Self-study: how a nanobody meets a Pab87-related domain

A phenylalanine is the most distinctive residue of this site: a greasy aromatic ring, flanked by an acidic aspartate, that a binder can cover. It belongs to the target, the Peptidase S12 Pab87-related C-terminal domain-containing protein from bacteria. The binder is a nanobody, numbered sequentially along the chain shown. Every structure and every binding change described here is a computer model's prediction, not an observation.

Target: MRIDSKIYDAYVGQYELAPDFIITVSKEDNRLVAQAPGHPKIELLPESEIEFFVKEYDAQIMFVWSRNGEVTHSTIRLNGREAQAKKIK

Starting design: QVQLQESGGGLVQPGGSLRLSCAASGSTISDHLVGWYRQVPGKERELVATIFGSGNTYFADSARGRFTISRGNAKNTVYLQMNNLKPEDTAVYYCWSLDIFTGSSRTWGQGTQVTVSS

The two are predicted to dock like this:
Amino acid sequence: MRIDSKIYDAYVGQYELAPDFIITVSKEDNRLVAQAPGHPKIELLPESEIEFFVKEYDAQIMFVWSRNGEVTHSTIRLNGREAQAKKIK
Amino acid sequence: QVQLQESGGGLVQPGGSLRLSCAASGSTISDHLVGWYRQVPGKERELVATIFGSGNTYFADSARGRFTISRGNAKNTVYLQMNNLKPEDTAVYYCWSLDIFTGSSRTWGQGTQVTVSS
């Protein structure tokens, strides 16, 4: 089932894994893409409206919504552990 | 706090090989993102290769097919195997590591010189 790509507008922004390692998430041709510093853009493949996977790195990303209807951060699951990336823009 | 030390650089003829090492102390880096940048004086640093906590790898176009990146089994070390070296590979090579689970800035080594000359 295809995800309505309008929800992706809320996910666009910058997500801080570290002060010098900020991931840029953008929307291109109704697809959600992410880019780490010095690395190419890669597609985030939807598993649900909030959960995506990245084939290249065997990682899952979940966007977290606040009660105010804003995305505040994402969680990144890799090797059975979770990391947080705060949305800074 | 992790500290990184590069080694294995040197002078080599075109077509030769070098193996760079990035040895960590103070903390383990087995689940860190670890990568190599290189810098030619007067130019910006260029990402060469990355090995992720998962073991998956990335290579810049300039390195793909000639370089490999791996982790040492018994040591807290990441290796960059550089084959078929070309004069344009001449640079200072820096390793870096990132622990995505702490949110701290990357740690960088001090660099090792690679010179490829005919």

The ring is the target's Phe21. In the starting design it is covered by the binder's Leu33, Trp96 and Leu98, while the binder's Arg106 forms a salt bridge with the neighboring target Asp20. At the other end of the site, the binder's second loop reaches target His39 and Tyr57. The binder's Asp31 pairs with target Arg81. The starting design is the first reference; each candidate is compared with the reference of the moment.

Q: A candidate carries four substitutions: phenylalanine 52 to tryptophan, serine 54 to asparagine and asparagine 56 to isoleucine in the second loop, and phenylalanine 101 to tyrosine in the third. How does it compare?

A: This set of four is strongly favored by the calculation and becomes the reference. Trp52 touches target His39 as well as Tyr57. The Asn54 side chain hydrogen-bonds to the backbone of Tyr57, where serine made little contact. Ile56 gives up a hydrogen bond to the backbone of target Glu56 but lies against Tyr57. Tyr101 keeps its neighbors Arg81, Glu82 and Ala83 and adds a hydrogen bond to the backbone of Leu78. A likely reason is that the new side chains pair aromatic surface with added polar groups, though no single one can be credited.

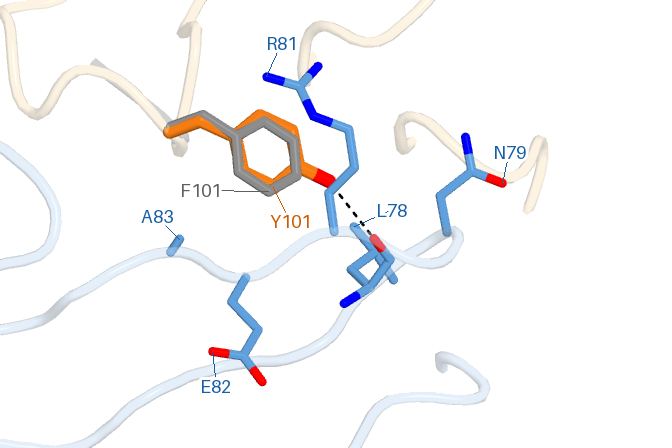
Phenylalanine 101 to tyrosine, with target Leu78, Asn79, Arg81, Glu82 and Ala83; old side chain gray, new one orange, target residues blue. Only one of the repeated predictions is pictured each time, with dashes for its possible hydrogen bonds; the text follows the consensus of the predictions, so the two can differ.

Q: Next come tryptophan 52 to tyrosine, asparagine 54 to aspartate and isoleucine 56 to asparagine, all in the second loop. What does the model say?

A: These three substitutions bring a large predicted loss, and the reference stays. Tyr52 keeps target Tyr57 but loses His39. Asp54 loses the hydrogen bond to the Tyr57 backbone and its contact with Leu78. Asn56 still touches Tyr57. Aspartate also puts a negative charge near target Glu56 and Asp58, which may contribute.

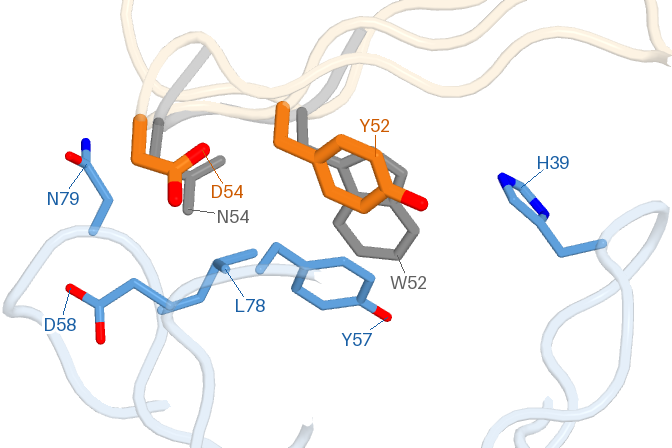
Asparagine 54 to aspartate and tryptophan 52 to tyrosine, with target His39, Tyr57, Asp58, Leu78 and Asn79.

Q: Around the phenylalanine, a candidate combines leucine 33 to tyrosine in the first loop with leucine 98 to glutamine and arginine 106 to glutamine in the third. Better or worse?

A: The trio at 33, 98 and 106 is predicted to bind far more weakly, so the reference is unchanged. The model settles on no dependable placement, leaving no new contacts to read. In the reference, both leucines cover Phe21 and Arg106 bonds with Asp20. Glutamine is polar where Leu98 was greasy and uncharged where Arg106 was positive, a plausible cause of the loss.

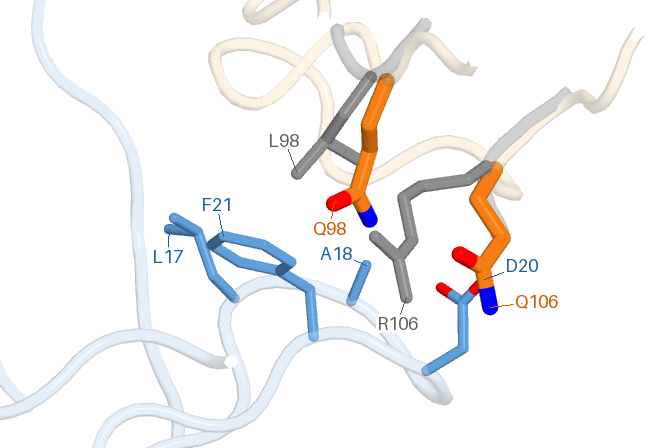
Arginine 106 to glutamine and leucine 98 to glutamine, laid onto the earlier design's pose, with target Leu17, Ala18, Asp20 and Phe21.

Q: What follows from asparagine 54 to leucine and tyrosine 58 to histidine in the second loop, joined by serine 105 to aspartate in the third?

A: With leucine 54, histidine 58 and aspartate 105 together, the predicted effect is strongly negative; the reference holds. The pose is again unreliable. What is at stake is Asn54's hydrogen bond to the Tyr57 backbone and Tyr58's contact with target His39 and Pro40; Ser105 has only slight contact near Asp20. Leucine cannot replace Asn54's side-chain hydrogen bond, one possible factor, but the three effects are not separated.

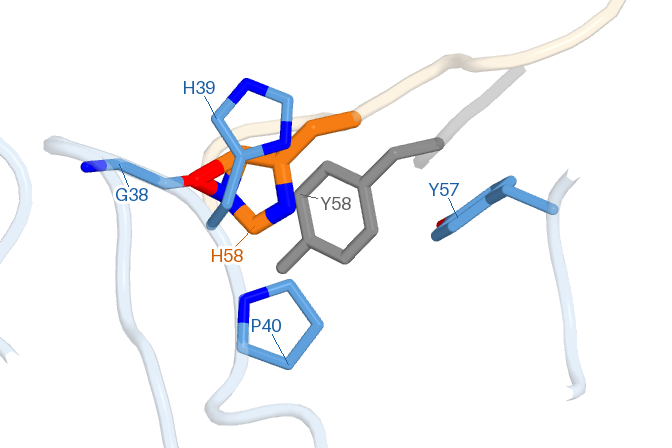
Tyrosine 58 to histidine, with target Gly38, His39, Pro40 and Tyr57.

Q: Another candidate has asparagine 54 to aspartate, tyrosine 58 to leucine and, in the third loop, tyrosine 101 to arginine. Does it gain?

A: No: aspartate 54, leucine 58 and arginine 101 are, as a group, heavily disfavored by the calculation, and the reference remains. No trustworthy pose emerges. Tyr101 had sat against target Arg81, Glu82 and Ala83, so an arginine there brings positive charge close to Arg81. That repulsion may matter, although Glu82 is also nearby and the other substitutions share the blame.

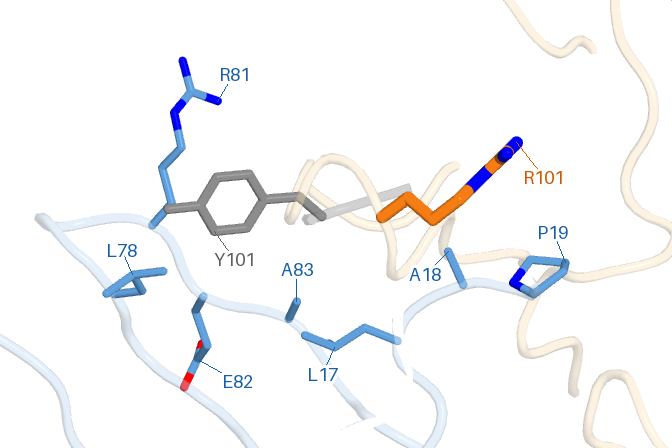
Tyrosine 101 to arginine, with target Leu17, Ala18, Pro19, Leu78, Arg81, Glu82 and Ala83.

Q: Consider tryptophan 52 to phenylalanine and isoleucine 56 to valine in the second loop, with tyrosine 101 to tryptophan and arginine 106 to glycine in the third. Which way does it go?

A: Phenylalanine 52, valine 56, tryptophan 101 and glycine 106 give a predicted loss, clear but not among the large ones, and the reference is kept. Phe52 loses His39, and Trp101 loses the hydrogen bond to the Leu78 backbone while still covering its neighbors. Gly106 gives up the salt bridge but keeps its backbone hydrogen bond to Asp20, and the binder's Trp96 now hydrogen-bonds to Asp20 too. Fewer polar contacts overall may explain the deficit.

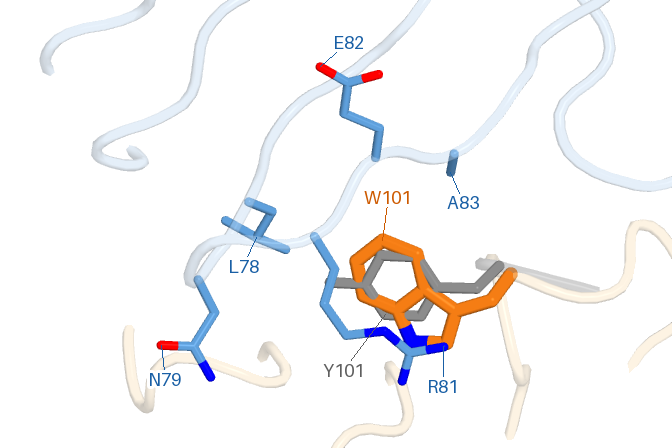
Tyrosine 101 to tryptophan, with target Leu78, Asn79, Arg81, Glu82 and Ala83.

Q: How about threonine 50 to asparagine, asparagine 54 to arginine and isoleucine 56 to valine in the second loop, plus glycine 103 to arginine in the third?

A: This quartet at 50, 54, 56 and 103 is predicted to bind much more weakly; the reference does not move. Its placement is uncertain. Thr50 had hydrogen-bonded to target His39 and Asn54 to the Tyr57 backbone, while Gly103 merely brushed Leu17, Ala18 and Pro19. Two bulky arginines may be hard to fit, but the contacts cannot confirm it.

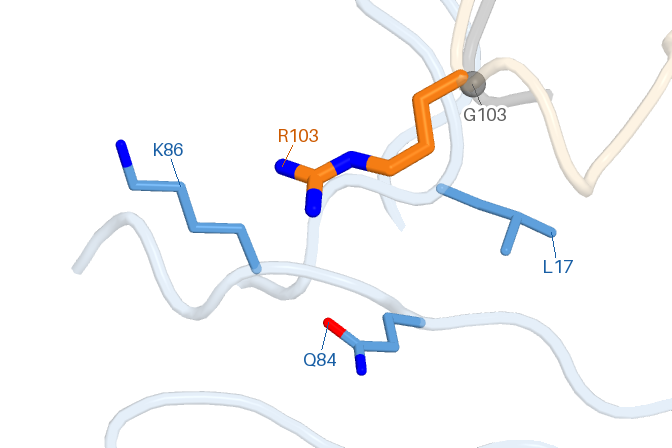
Glycine 103 to arginine, with target Leu17, Gln84 and Lys86.

Q: A candidate takes tryptophan 52 to phenylalanine, asparagine 54 to aspartate, isoleucine 56 to asparagine and arginine 106 to lysine. Is the similar chemistry enough?

A: Phenylalanine 52, aspartate 54, asparagine 56 and lysine 106 together produce a large predicted loss, and the reference stands. Yet many contacts survive: Phe52 still meets His39 and Tyr57, and Lys106 still hydrogen-bonds to Asp20, though without the salt bridge or the contact with Phe21. Asp54 now hydrogen-bonds to the backbone of target Asp58 instead of Tyr57. The contacts do not fully explain so big a drop; negative charge beside Asp58 is one possible factor.

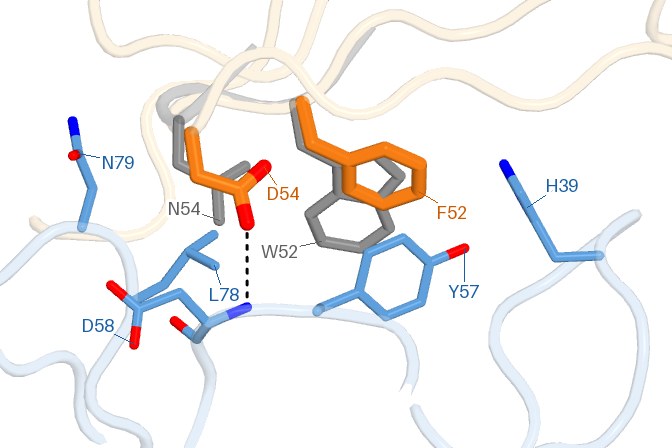
Asparagine 54 to aspartate and tryptophan 52 to phenylalanine, with target His39, Tyr57, Asp58, Leu78 and Asn79.

Q: What if aromatic rings are shuffled: tryptophan 52 to histidine, asparagine 54 to tryptophan and tyrosine 101 to tryptophan?

A: Histidine 52, tryptophan 54 and tryptophan 101 are a strongly disfavored combination in the calculation, so the reference persists. The model cannot place it reliably. Histidine is smaller and more polar than the tryptophan that lay on His39 and Tyr57, and Trp54 is much larger than the asparagine it replaces. Poor fit is a reasonable guess, no more.

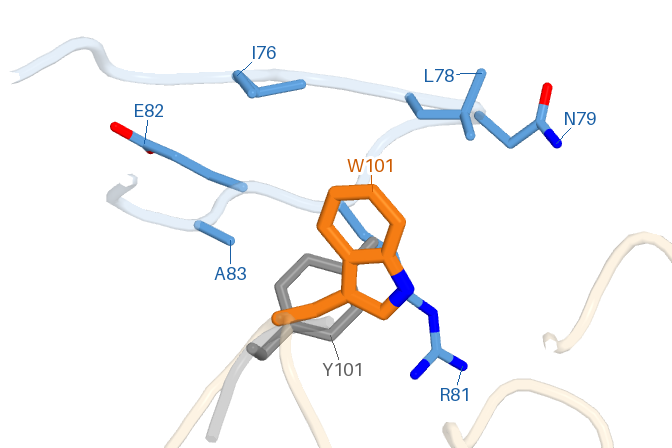
Tyrosine 101 to tryptophan, with target Ile76, Leu78, Asn79, Arg81, Glu82 and Ala83.

Q: Now tryptophan 52 to isoleucine, leucine 98 to methionine and tyrosine 101 to aspartate. What is the verdict?

A: The isoleucine, methionine and aspartate substitutions are predicted to bind far more weakly as a set, and the reference carries on. No firm pose is available. Losing the aromatic rings at 52 and 101 probably costs contact surface with target Tyr57 and with the Arg81 to Ala83 stretch. Methionine 98 remains greasy, and its own effect is unknown.

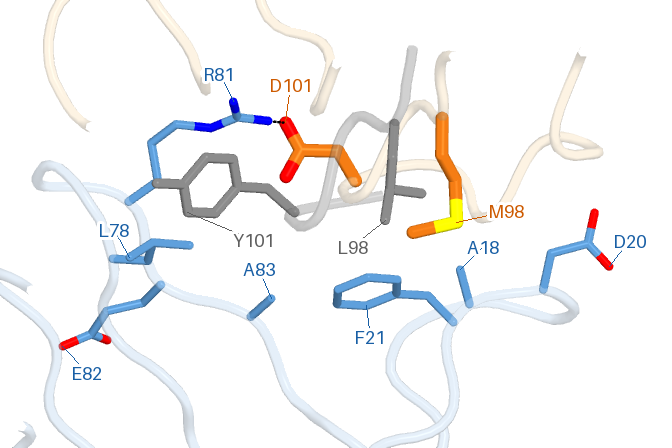
Tyrosine 101 to aspartate and leucine 98 to methionine, with target Ala18, Asp20, Phe21, Leu78, Arg81, Glu82 and Ala83.

Q: Threonine 28 to asparagine in the first loop joins tryptophan 52 to phenylalanine, asparagine 54 to aspartate and isoleucine 56 to asparagine. Any improvement?

A: None: asparagine 28, phenylalanine 52, aspartate 54 and asparagine 56 yield a large predicted loss, leaving the reference in place. Position 28 has no steady target contact before or after. Phe52 loses His39, Asp54 trades the Tyr57 backbone for that of Asp58 and drops Asn79, and Asn56 still touches Tyr57. Aspartate's charge near Asp58 is again a possible contributor.

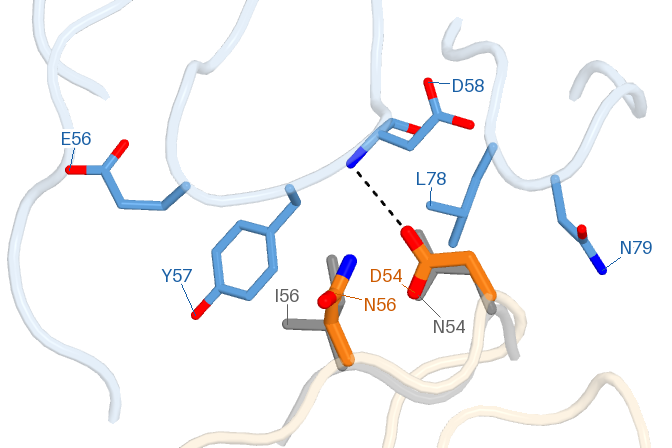
Asparagine 54 to aspartate and isoleucine 56 to asparagine, with target Glu56, Tyr57, Asp58, Leu78 and Asn79.

Q: The third loop alone changes here: isoleucine 100 to threonine, tyrosine 101 to aspartate and arginine 106 to aspartate. What happens?

A: Threonine 100 with aspartates 101 and 106 has a strongly negative predicted effect, and the reference is retained. The pose is not dependable. Ile100 had touched target Leu17, Leu78 and Ala83, and Arg106 had paired with Asp20. An aspartate at 106 would set like charges against each other, a likely part of the loss.

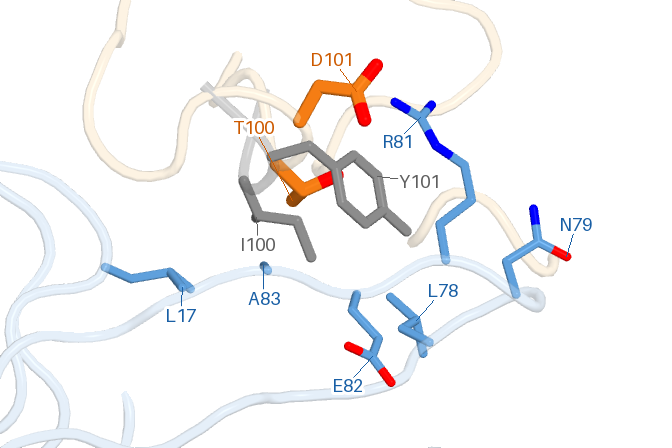
Isoleucine 100 to threonine and tyrosine 101 to aspartate, laid onto the earlier design's pose, with target Leu17, Leu78, Asn79, Arg81, Glu82 and Ala83.

Q: A candidate brings glycine 53 to lysine in the second loop, with tyrosine 101 to threonine and arginine 106 to valine in the third. Stronger or weaker?

A: Much weaker, by prediction, for lysine 53, threonine 101 and valine 106 together; the reference is not replaced. Without a reliable pose, only the old contacts can be read: Gly53's backbone bonds to target Asn79, Tyr101 spans Arg81 to Ala83, and Arg106 pairs with Asp20. Threonine lacks tyrosine's ring and valine lacks arginine's charge, which may both count.

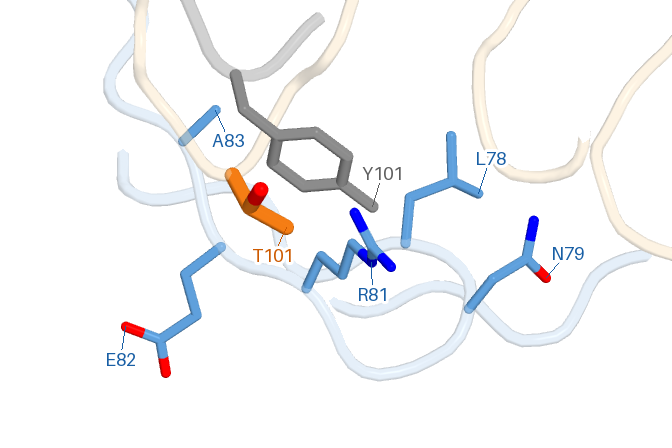
Tyrosine 101 to threonine, with target Leu78, Asn79, Arg81, Glu82 and Ala83.

Q: An earlier set returns without its valine: tryptophan 52 to phenylalanine, tyrosine 101 to tryptophan and arginine 106 to glycine, with isoleucine 56 kept. Does that change the picture?

A: Phenylalanine 52, tryptophan 101 and glycine 106 are still disfavored, again by a plain margin, and the reference stays. The loss therefore does not depend on valine 56. As before, His39 loses its contact with residue 52, the hydrogen bond from 101 to the Leu78 backbone goes, and so does the salt bridge to Asp20, which may together outweigh Trp96's new hydrogen bond to Asp20.

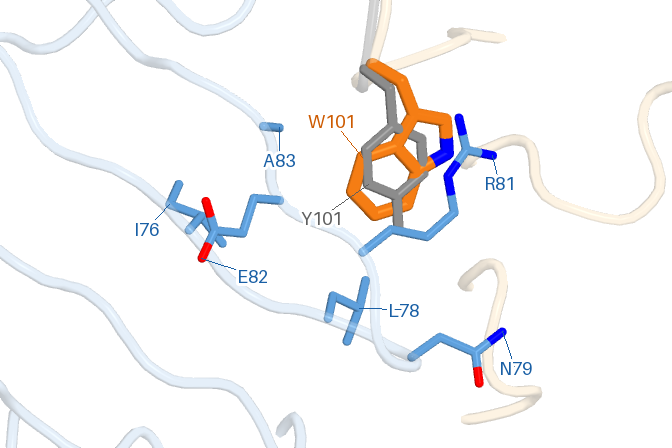
Tyrosine 101 to tryptophan, with target Ile76, Leu78, Asn79, Arg81, Glu82 and Ala83.

Q: Glycine 53 to proline in the second loop is combined with threonine 102 to serine and serine 104 to glutamate in the third. How does this fare?

A: Proline 53, serine 102 and glutamate 104 bring a predicted gain, and this candidate becomes the new reference. Pro53 keeps the backbone hydrogen bond to target Asn79 and adds contact with Leu78, which Trp52 now reaches too, while Ile100 loses it. Position 102 has no steady contact and 104 very little. Proline's nonpolar ring suits Leu78, a plausible but unisolated reason.

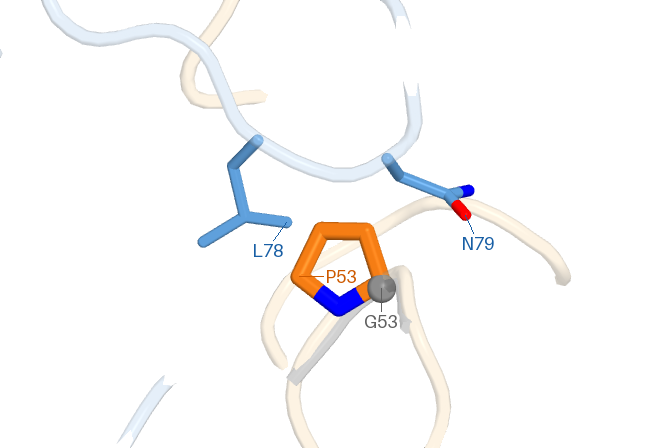
Glycine 53 to proline, with target Leu78 and Asn79.

Q: On that reference, glycine 55 to asparagine and tyrosine 58 to histidine in the second loop meet arginine 106 to glycine in the third. What does the calculation give?

A: Asparagine 55, histidine 58 and glycine 106 are predicted to bind more tightly as a group, and they are carried forward. The His58 side chain hydrogen-bonds to the backbone of target Gly38 and still touches His39 and Pro40. Trp52 gains a hydrogen bond to His39 and contact with Phe21. Gly106 loses the salt bridge but keeps its backbone hydrogen bond to Asp20, to which Trp96 now also bonds. Asn55 has no steady contact. These new polar contacts may offset the lost charge pair.

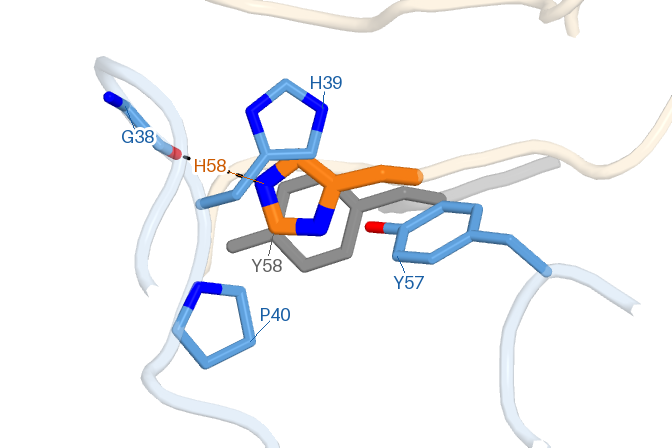
Tyrosine 58 to histidine, with target Gly38, His39, Pro40 and Tyr57.

This last reference is the overall best, predicted to bind far more tightly than the starting design.

Best design: QVQLQESGGGLVQPGGSLRLSCAASGSTISDHLVGWYRQVPGKERELVATIWPNNITHFADSARGRFTISRGNAKNTVYLQMNNLKPEDTAVYYCWSLDIYSGESGTWGQGTQVTVSS

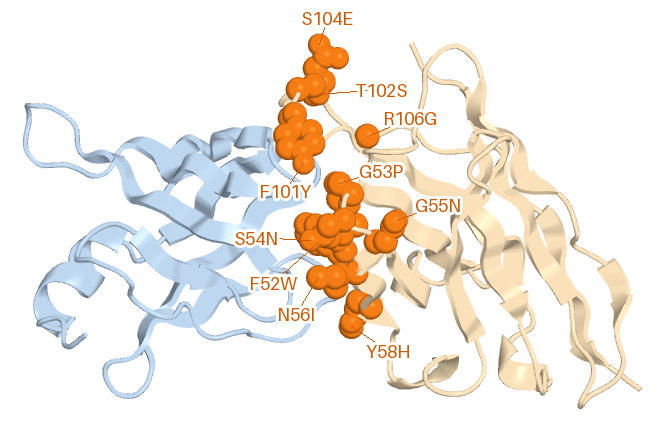
The whole complex, target pale blue and binder pale orange, with side chains that differ from the start as orange spheres.

What does this target want from a binder? The predictions favor greasy side chains over Phe21, supplied by Leu33, Trp96 and Leu98. They favor tryptophan at 52, where it meets Tyr57 and His39; every replacement tried there sits in a losing set. Asparagine at 54 and tyrosine at 101 have the same record, each offering a side-chain hydrogen bond to the target's backbone. Isoleucine at 56 suits Tyr57, and proline at 53 suits Leu78.

Two positions depend on their company. Histidine 58 appears in both a losing and a winning set, and so does glycine 106, so neither is good or bad by itself. Near Asp20, the backbone hydrogen bond from 106 persists even without arginine's charge. The predictions advise caution with aspartate at 54, close to target Glu56 and Asp58, with polar glutamine over Phe21, and with loss of the ring at 101. Because these substitutions were always tried in groups, each warning is a lean, not a proof.